# Sequential mutants of a 64-residue minibinder against a bacterial beta-ketoacyl synthase domain

The target is a beta-ketoacyl synthase N-terminal domain-containing protein from unclassified Bacteroidota.

Target sequence: MINIDIQKRVEINKNTILVNGIESFSYTENNDFNLFIKSIYKSLNINYPKFYKMSNLCKLGFIASEVLLKDINLTSIDKNKVGVILSNFSSSLQIDIEYQNTIKNIPSPGVFVYTLPNIITGEICIRNGFRGEELFLIQKNFNKEFIFNYVENLFIEGNTTLCISGWVEFDSLGIYHADLYLLKKITLK

Starting binder sequence: HKKGEVIFVRVEEENATIEELVKKARKIAKELMAKNPDATVIVPVPSTNGLSAVLVERPPETDN

Backbone model:
Amino acid sequence: MINIDIQKRVEINKNTILVNGIESFSYTENNDFNLFIKSIYKSLNINYPKFYKMSNLCKLGFIASEVLLKDINLTSIDKNKVGVILSNFSSSLQIDIEYQNTIKNIPSPGVFVYTLPNIITGEICIRNGFRGEELFLIQKNFNKEFIFNYVENLFIEGNTTLCISGWVEFDSLGIYHADLYLLKKITLK
Amino acid sequence: HKKGEVIFVRVEEENATIEELVKKARKIAKELMAKNPDATVIVPVPSTNGLSAVLVERPPETDN
């Protein structure tokens, strides 16, 4: 926290987007997530056809990151030093299934399959050319203190200067919540 | 050609916190990348009930 500047925060739930706590978009005509998330995609003039093939969880994370990075100047940033560190709880079953399949069905660790949560961080990194650290955590709740301390340590080590971090959740009942922060290393010289 | 392989390595340790395990995973990934500079390293971090995290380290993009 002491060495972290929060440049921007984006929250998405209940068909509403808050940017730095201020409502920037609301789609209250119905509760259809697909119509909501597509309307944001179109309003941002995004051209990324793979978006339409993403899961709802991945669409949520991807759009939250696009809103987060809107109006952020990335042209002078070393993208090798931009990390993406996200978390949720609902992926715990999906990750458990994939891990068990890796042990049982692939006898060599060199032949590999990874989980849907890695797809979320991966899509954000591919979209933006970020090549810093990717981490997806399975946590019962959003543990902001843990994640911010982790990012601060990355900044201290000098290998990361900018990081997308937060919570991306889409449960089996269709209840969803994204809470993303754009964190920048403070340089005091 | 600059396309590298994917290296998949598990990290586990009894009675370690998730923070300690992720830190260990990060160290191992960086050591592997030093020896395999074009590789992407994927490190699952198990728990008693499955996985607790997945760390991915990608090789840096180099300029001319």

The effect of each mutation is inferred from how a structure prediction model judges the modelled interface, so structures and outcomes alike are computed, not measured.

1. The first mutant carries M33L, a mutation in the binder's first helix, and it is predicted to strengthen binding. The gain cannot be read from the interface: neither the methionine nor the leucine holds a steady contact with the target. Both side chains are nonpolar and of similar size, so the mutation is a conservative one, and any benefit is presumably indirect. M33L enters the working design.

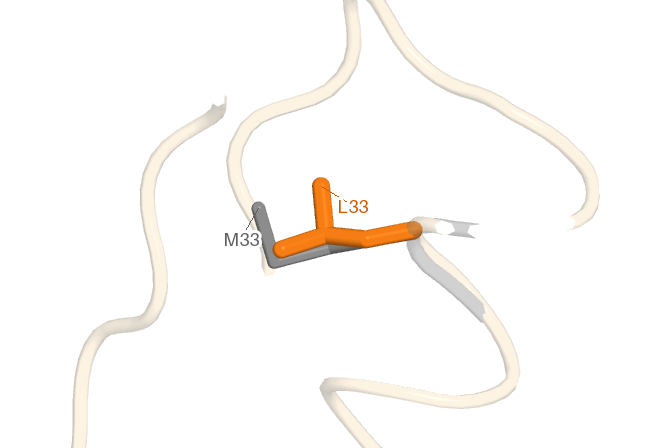
Close-up of M33L, with the old binder laid onto the new pose; the old side chain is gray and the new one orange, and no target residue (blue in these views) is close enough to be drawn. The close-ups each come from a single predicted structure, whose polar contacts are dashed; the text follows the consensus of the predictions, so the two can differ.

2. In the next mutant, L51M changes a residue on the binder's third strand, and predicted affinity rises. In the working design, L51 makes only marginal contact with the target's I138. M51 instead rests against the target's Q139 and F146. A plausible reason is that methionine's longer, flexible, nonpolar side chain finds contact where leucine finds little. L51M is kept alongside M33L.

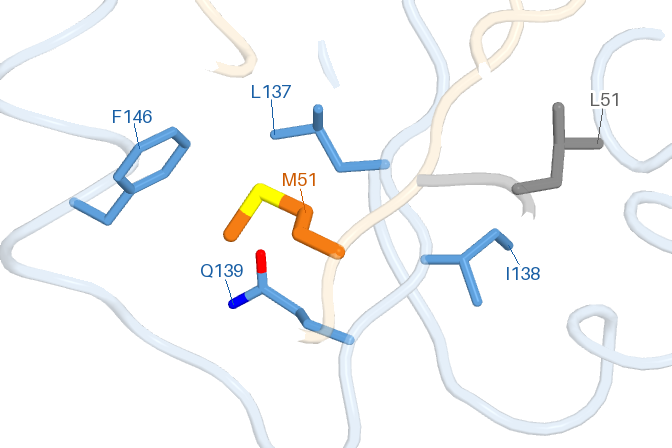
Close-up of L51M, with the old binder laid onto the new pose and the target's L137, I138, Q139 and F146 drawn.

3. S52A alters the neighbouring residue on the same binder strand, and it is predicted to weaken binding. The serine's backbone pairs with the backbone of the target's I138, and the alanine keeps that pairing while also touching the I138 side chain. The listed contacts therefore do not explain the loss. What the mutation certainly removes is a small polar hydroxyl group, though no contact from that group to the target is seen. The working design keeps S52.

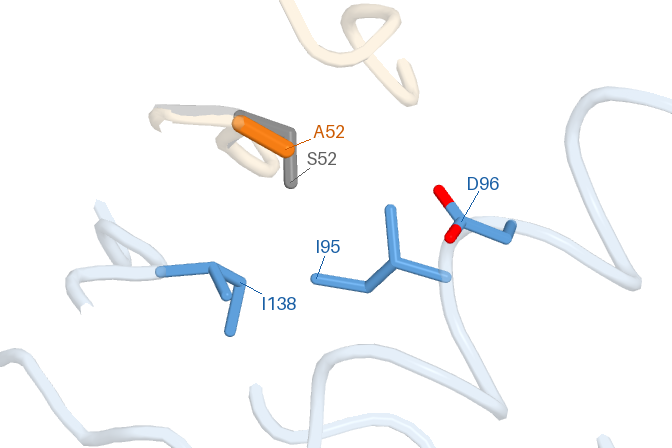
Close-up of S52A, with the target's I95, D96 and I138 drawn.

4. R58S lies in the loop that follows the binder's third strand, and its predicted effect is strongly negative. In the working design, R58 forms a salt bridge with the target's E134. With serine there, the model no longer places the binder with confidence, so no new contacts can be read. The likely reason is charge: serine is short and neutral, and cannot replace the arginine's attraction to an acidic residue. R58 stays.

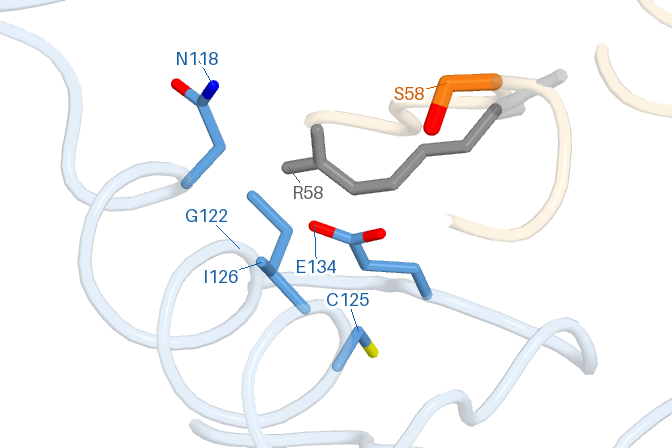
Close-up of R58S, with the mutant laid onto the earlier design's pose and the target's N118, G122, C125, I126 and E134 drawn.

5. With R26H, in the binder's first helix, predicted affinity falls sharply. R26 bridges two acidic target residues, E133 and E157, and also hydrogen-bonds to the target's Y150. The histidine mutant has no reliably modelled position on the target, so its contacts are unknown. Histidine is shorter than arginine and mostly uncharged at neutral pH, which probably makes it a poor partner for two glutamates. The arginine is retained.

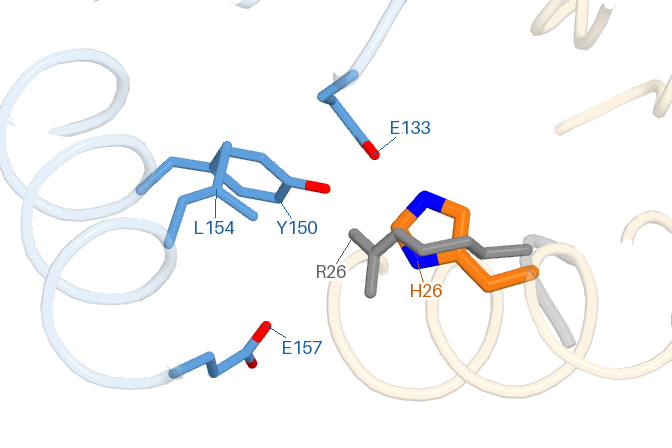
Close-up of R26H, with the mutant laid onto the earlier design's pose and the target's E133, Y150, L154 and E157 drawn.

6. R26Y tests the same helix position with a larger aromatic side chain, and it too is predicted to weaken binding greatly. The arginine's salt bridges to the target's E133 and E157 and its hydrogen bond to Y150 are again what is at stake, and again the model gives no dependable placement. Tyrosine is bulky and can form hydrogen bonds, but it carries no positive charge. That missing charge, shared with the mostly neutral histidine, is the simplest explanation. The working design is unchanged.

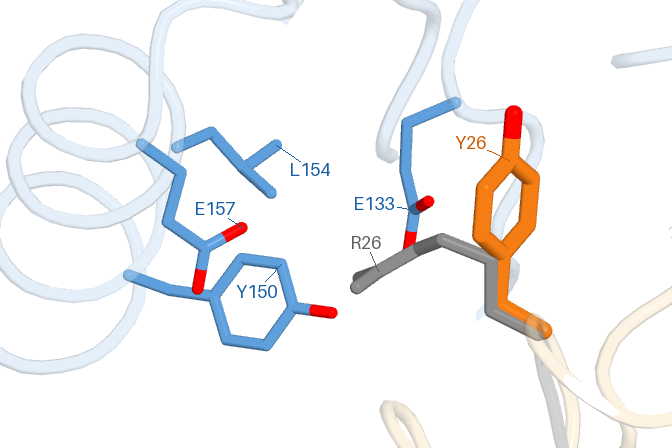
Close-up of R26Y, with the mutant laid onto the earlier design's pose and the target's E133, Y150, L154 and E157 drawn.

7. E61L replaces an acidic residue in the loop near the binder's C-terminus, and the predicted effect is positive. E61 forms a salt bridge with the target's R131. L61 gives that up but lies against the target's G129 and R131, while its backbone hydrogen-bonds to the target's N80. Elsewhere, the binder's F8 gains contact with L116 and its R58 with I126 and R131, whereas R26 loses its salt bridge with E157. Nonpolar contact at this spot may more than repay the lost charge pair, although the changes elsewhere could also contribute. E61L joins the working design.

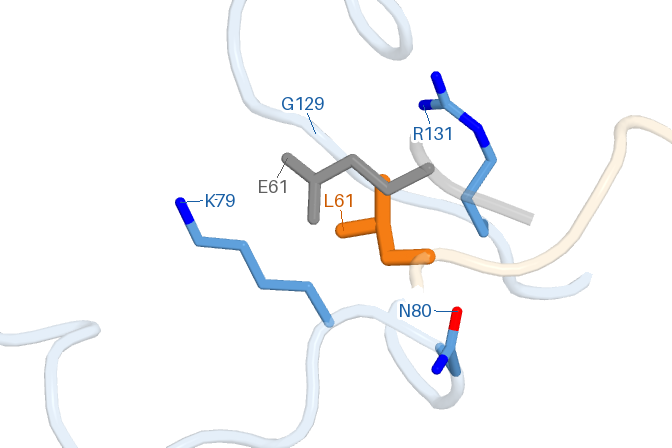
Close-up of E61L, with the old binder laid onto the new pose and the target's K79, N80, G129 and R131 drawn.

8. S52A returns, now in the background that contains L61, and this time the predicted loss is large. As before, the backbone pairing with the target's I138 survives and the alanine touches that residue. Around it, the binder's F8 loses L116, E19 loses Y150 and R58 loses I126, while R26 regains its salt bridge with E157 and L55 gains contact with E133. This mixed exchange does not settle the cause, but the direction agrees with the earlier S52A mutant. S52 remains.

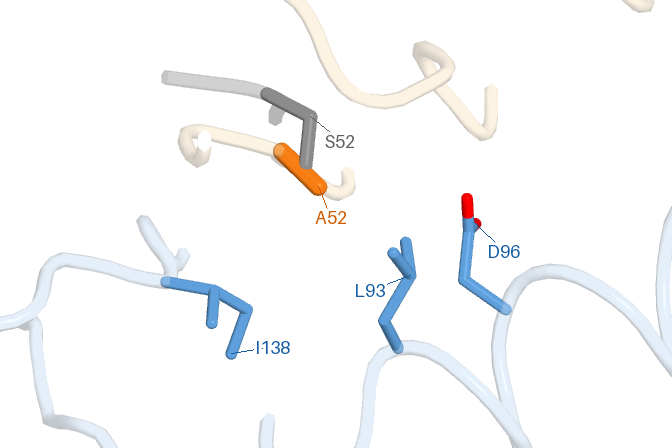
Close-up of S52A in the later background, with the target's L93, D96 and I138 drawn.

9. S52W puts a large aromatic side chain at the same strand position, and predicted affinity drops steeply. The tryptophan actually gains contacts: it meets the target's I95, D96, Y99 and I138, hydrogen-bonds to D96 and preserves the backbone pairing with I138. Meanwhile the binder's F8 loses L116 and A53 loses L137. The new contacts evidently do not pay for themselves in the model, perhaps because so much added bulk disturbs the neighbouring packing. The working design stands.

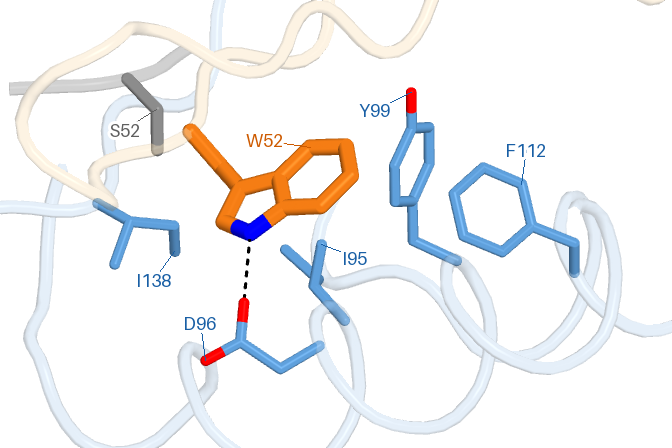
Close-up of S52W, with the target's I95, D96, Y99, F112 and I138 drawn.

10. A53L enlarges the next residue along the binder's third strand, and it is predicted to weaken binding severely. In the working design, the small A53 sits against the target's L137. Once leucine replaces it, the model offers no trustworthy pose, so the fate of that contact is unknown. Both residues are nonpolar, which makes size the likelier problem: the space beside L137 may not admit a larger side chain. A53 is kept.

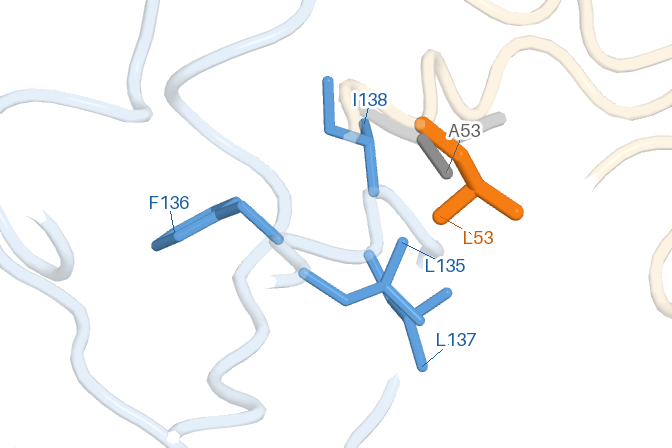
Close-up of A53L, with the mutant laid onto the earlier design's pose and the target's L135, F136, L137 and I138 drawn.

11. The mutation S52M gives position 52 a long, flexible nonpolar side chain, and its predicted effect is strongly negative. M52 reaches the target's S92, I95 and I138 and retains the backbone pairing with I138, so once more the contacts look richer while the prediction is poorer. Alanine, tryptophan and methionine differ widely in size, yet all lack serine's small hydroxyl group. That common loss may matter, although the modelled contacts do not show how. Serine stays in place.

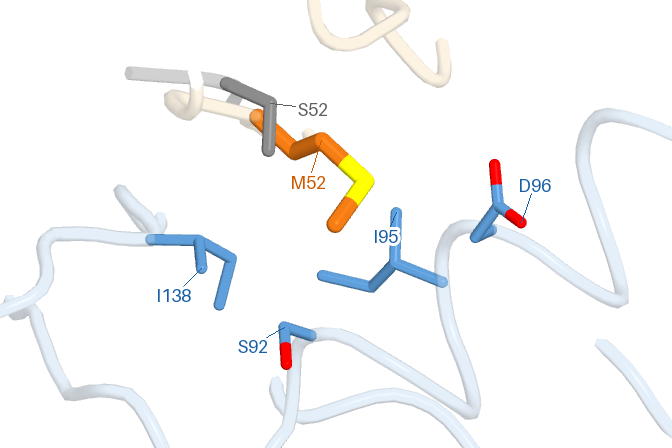
Close-up of S52M, with the target's S92, I95, D96 and I138 drawn.

12. P44E, on the binder's second strand, is predicted to strengthen binding. The proline has no steady contact with the target, and the glutamate only grazes L116. More changes at a distance: the binder's I18 gains L137, V22 gains F146 and R26 gains packing against Y150, while E19 loses Y150, M51 loses F146 and A53 loses L137. The direct contact is too slight to account for the gain, which may come from this wider resettling. P44E is carried forward.

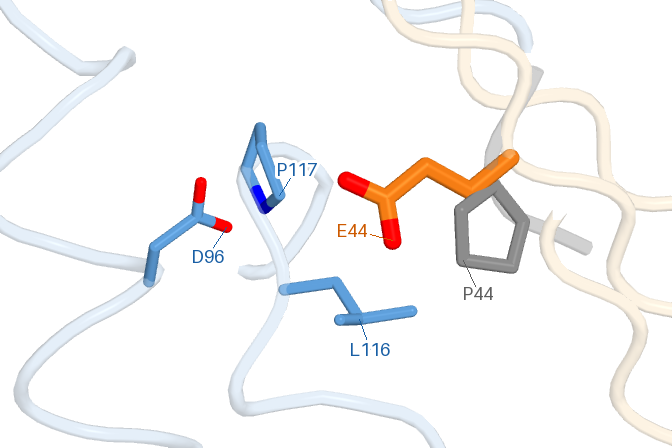
Close-up of P44E, with the target's D96, L116 and P117 drawn.

13. R26L brings a nonpolar side chain to the helix position already tested with histidine and tyrosine, and predicted affinity falls heavily. In the working design, R26 forms salt bridges with the target's E133 and E157, and both packs against and hydrogen-bonds to Y150. The leucine mutant has no confidently modelled pose. Leucine could offer nonpolar contact but neither charge nor hydrogen bonding, which fits the pattern of the other two replacements. R26 is retained.

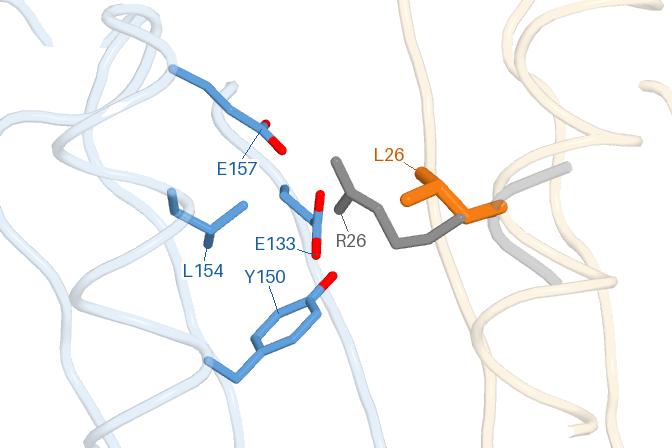
Close-up of R26L, with the mutant laid onto the earlier design's pose and the target's E133, Y150, L154 and E157 drawn.

14. In the G50V mutant, a glycine at the start of the binder's third strand gains a branched side chain, and the result is a large predicted loss. G50 lies only loosely near the target's S92 and I138, whereas V50 contacts Q139 and F146. The whole pose shifts, however: F8 turns to E98 and Y99, M51 meets F89, and the helix contacts of I18 with L137 and of E19 and V22 with F146 disappear. Added bulk where there was no side chain probably forces this displacement. Glycine remains.

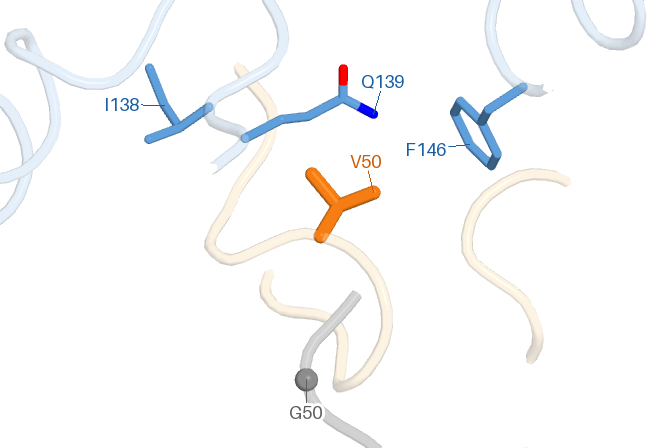
Close-up of G50V, with the old binder laid onto the new pose and the target's I138, Q139 and F146 drawn.

15. V54K places a charged side chain on the binder's third strand, and predicted affinity is essentially unchanged. V54 touches the target's N118, while K54 touches P117 instead; the backbone pairing with the target's F136 persists in both. Swapping one modest loop contact for another, with the strand pairing intact, is consistent with a neutral outcome. The mutation is not carried forward.

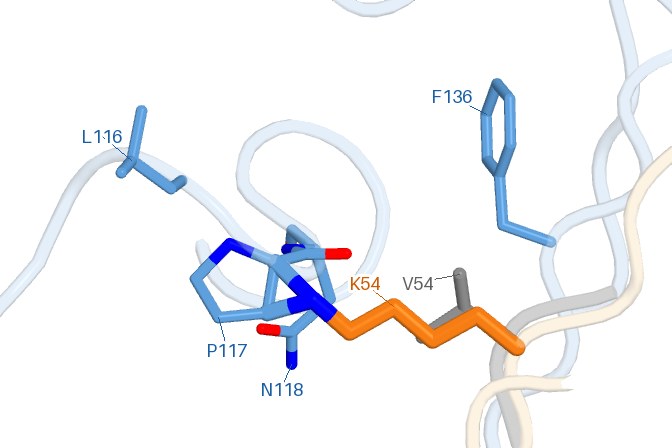
Close-up of V54K, with the target's L116, P117, N118 and F136 drawn.

16. R10K, on the binder's first strand, makes no appreciable difference to predicted binding. Neither the arginine nor the lysine maintains a steady contact with the target, and both carry a positive charge. A conservative swap at a position with no settled partner would be expected to matter little. R10 stays in the working design.

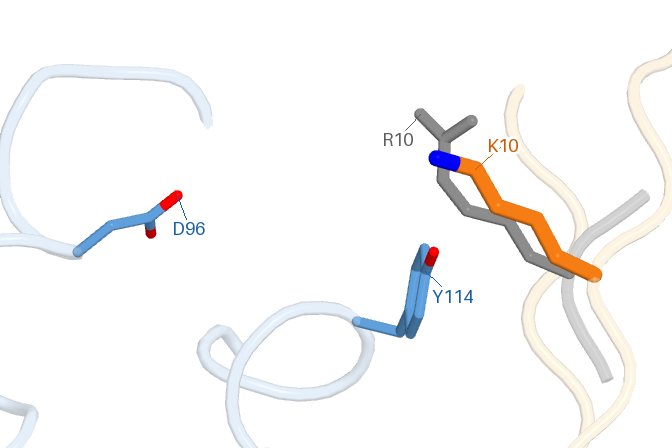
Close-up of R10K, with the target's D96 and Y114 drawn.

17. I18T makes a position near the start of the binder's first helix smaller and more polar, and the predicted effect is again close to nil. I18 packs against the target's L137 and F146. T18 keeps both contacts and adds Q139, including a hydrogen bond to it. The added polar contact may offset the isoleucine's lost nonpolar bulk. The working design keeps I18.

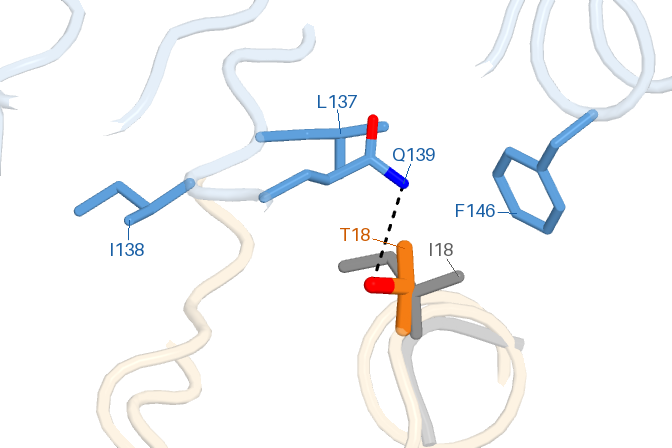
Close-up of I18T, with the target's L137, I138, Q139 and F146 drawn.

The best design overall is therefore the one reached with P44E, which combines M33L, L51M, E61L and P44E. It is predicted to bind far more strongly than the starting design, and its interface is modelled with confidence.

Final binder sequence: HKKGEVIFVRVEEENATIEELVKKARKIAKELLAKNPDATVIVEVPSTNGMSAVLVERPPLTDN

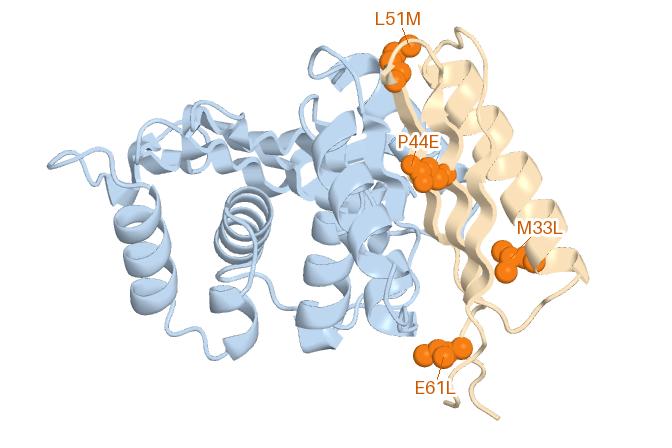
The whole final complex, with the target in pale blue, the binder in pale orange and the side chains that differ from the start shown as orange spheres.

**What this target wants from a binder**

The predictions favor a binder that answers the target's acidic residues with positive charge. At position 26 of the binder, arginine faces E133, E157 and Y150, and histidine, tyrosine and leucine all fare far worse. At position 58, arginine pairs with E134, and serine, the only replacement tried, is strongly disfavored.

The binder's third strand carries much of the rest, pairing backbone to backbone with the target's I138, F136 and E134. Here the predictions favor small residues at three positions: glycine at 50, serine at 52 and alanine at 53. At 52, extra contacts do not rescue alanine, methionine or tryptophan, so a longer contact list is no guarantee of a better design. Position 51 suits a flexible nonpolar side chain such as methionine, near Q139, and position 61 prefers leucine to glutamate beside N80 and R131.

Other positions are more forgiving. Position 54 accepts valine or lysine, position 18 accepts isoleucine or threonine, and position 10 accepts either basic residue. The benefits of leucine at 33 and glutamate at 44 are predicted but not explained by direct contacts, so they are weaker guides for other binders. What to avoid is clearer: removing the positive charge at 26 or 58, and adding bulk at 50, 52 or 53.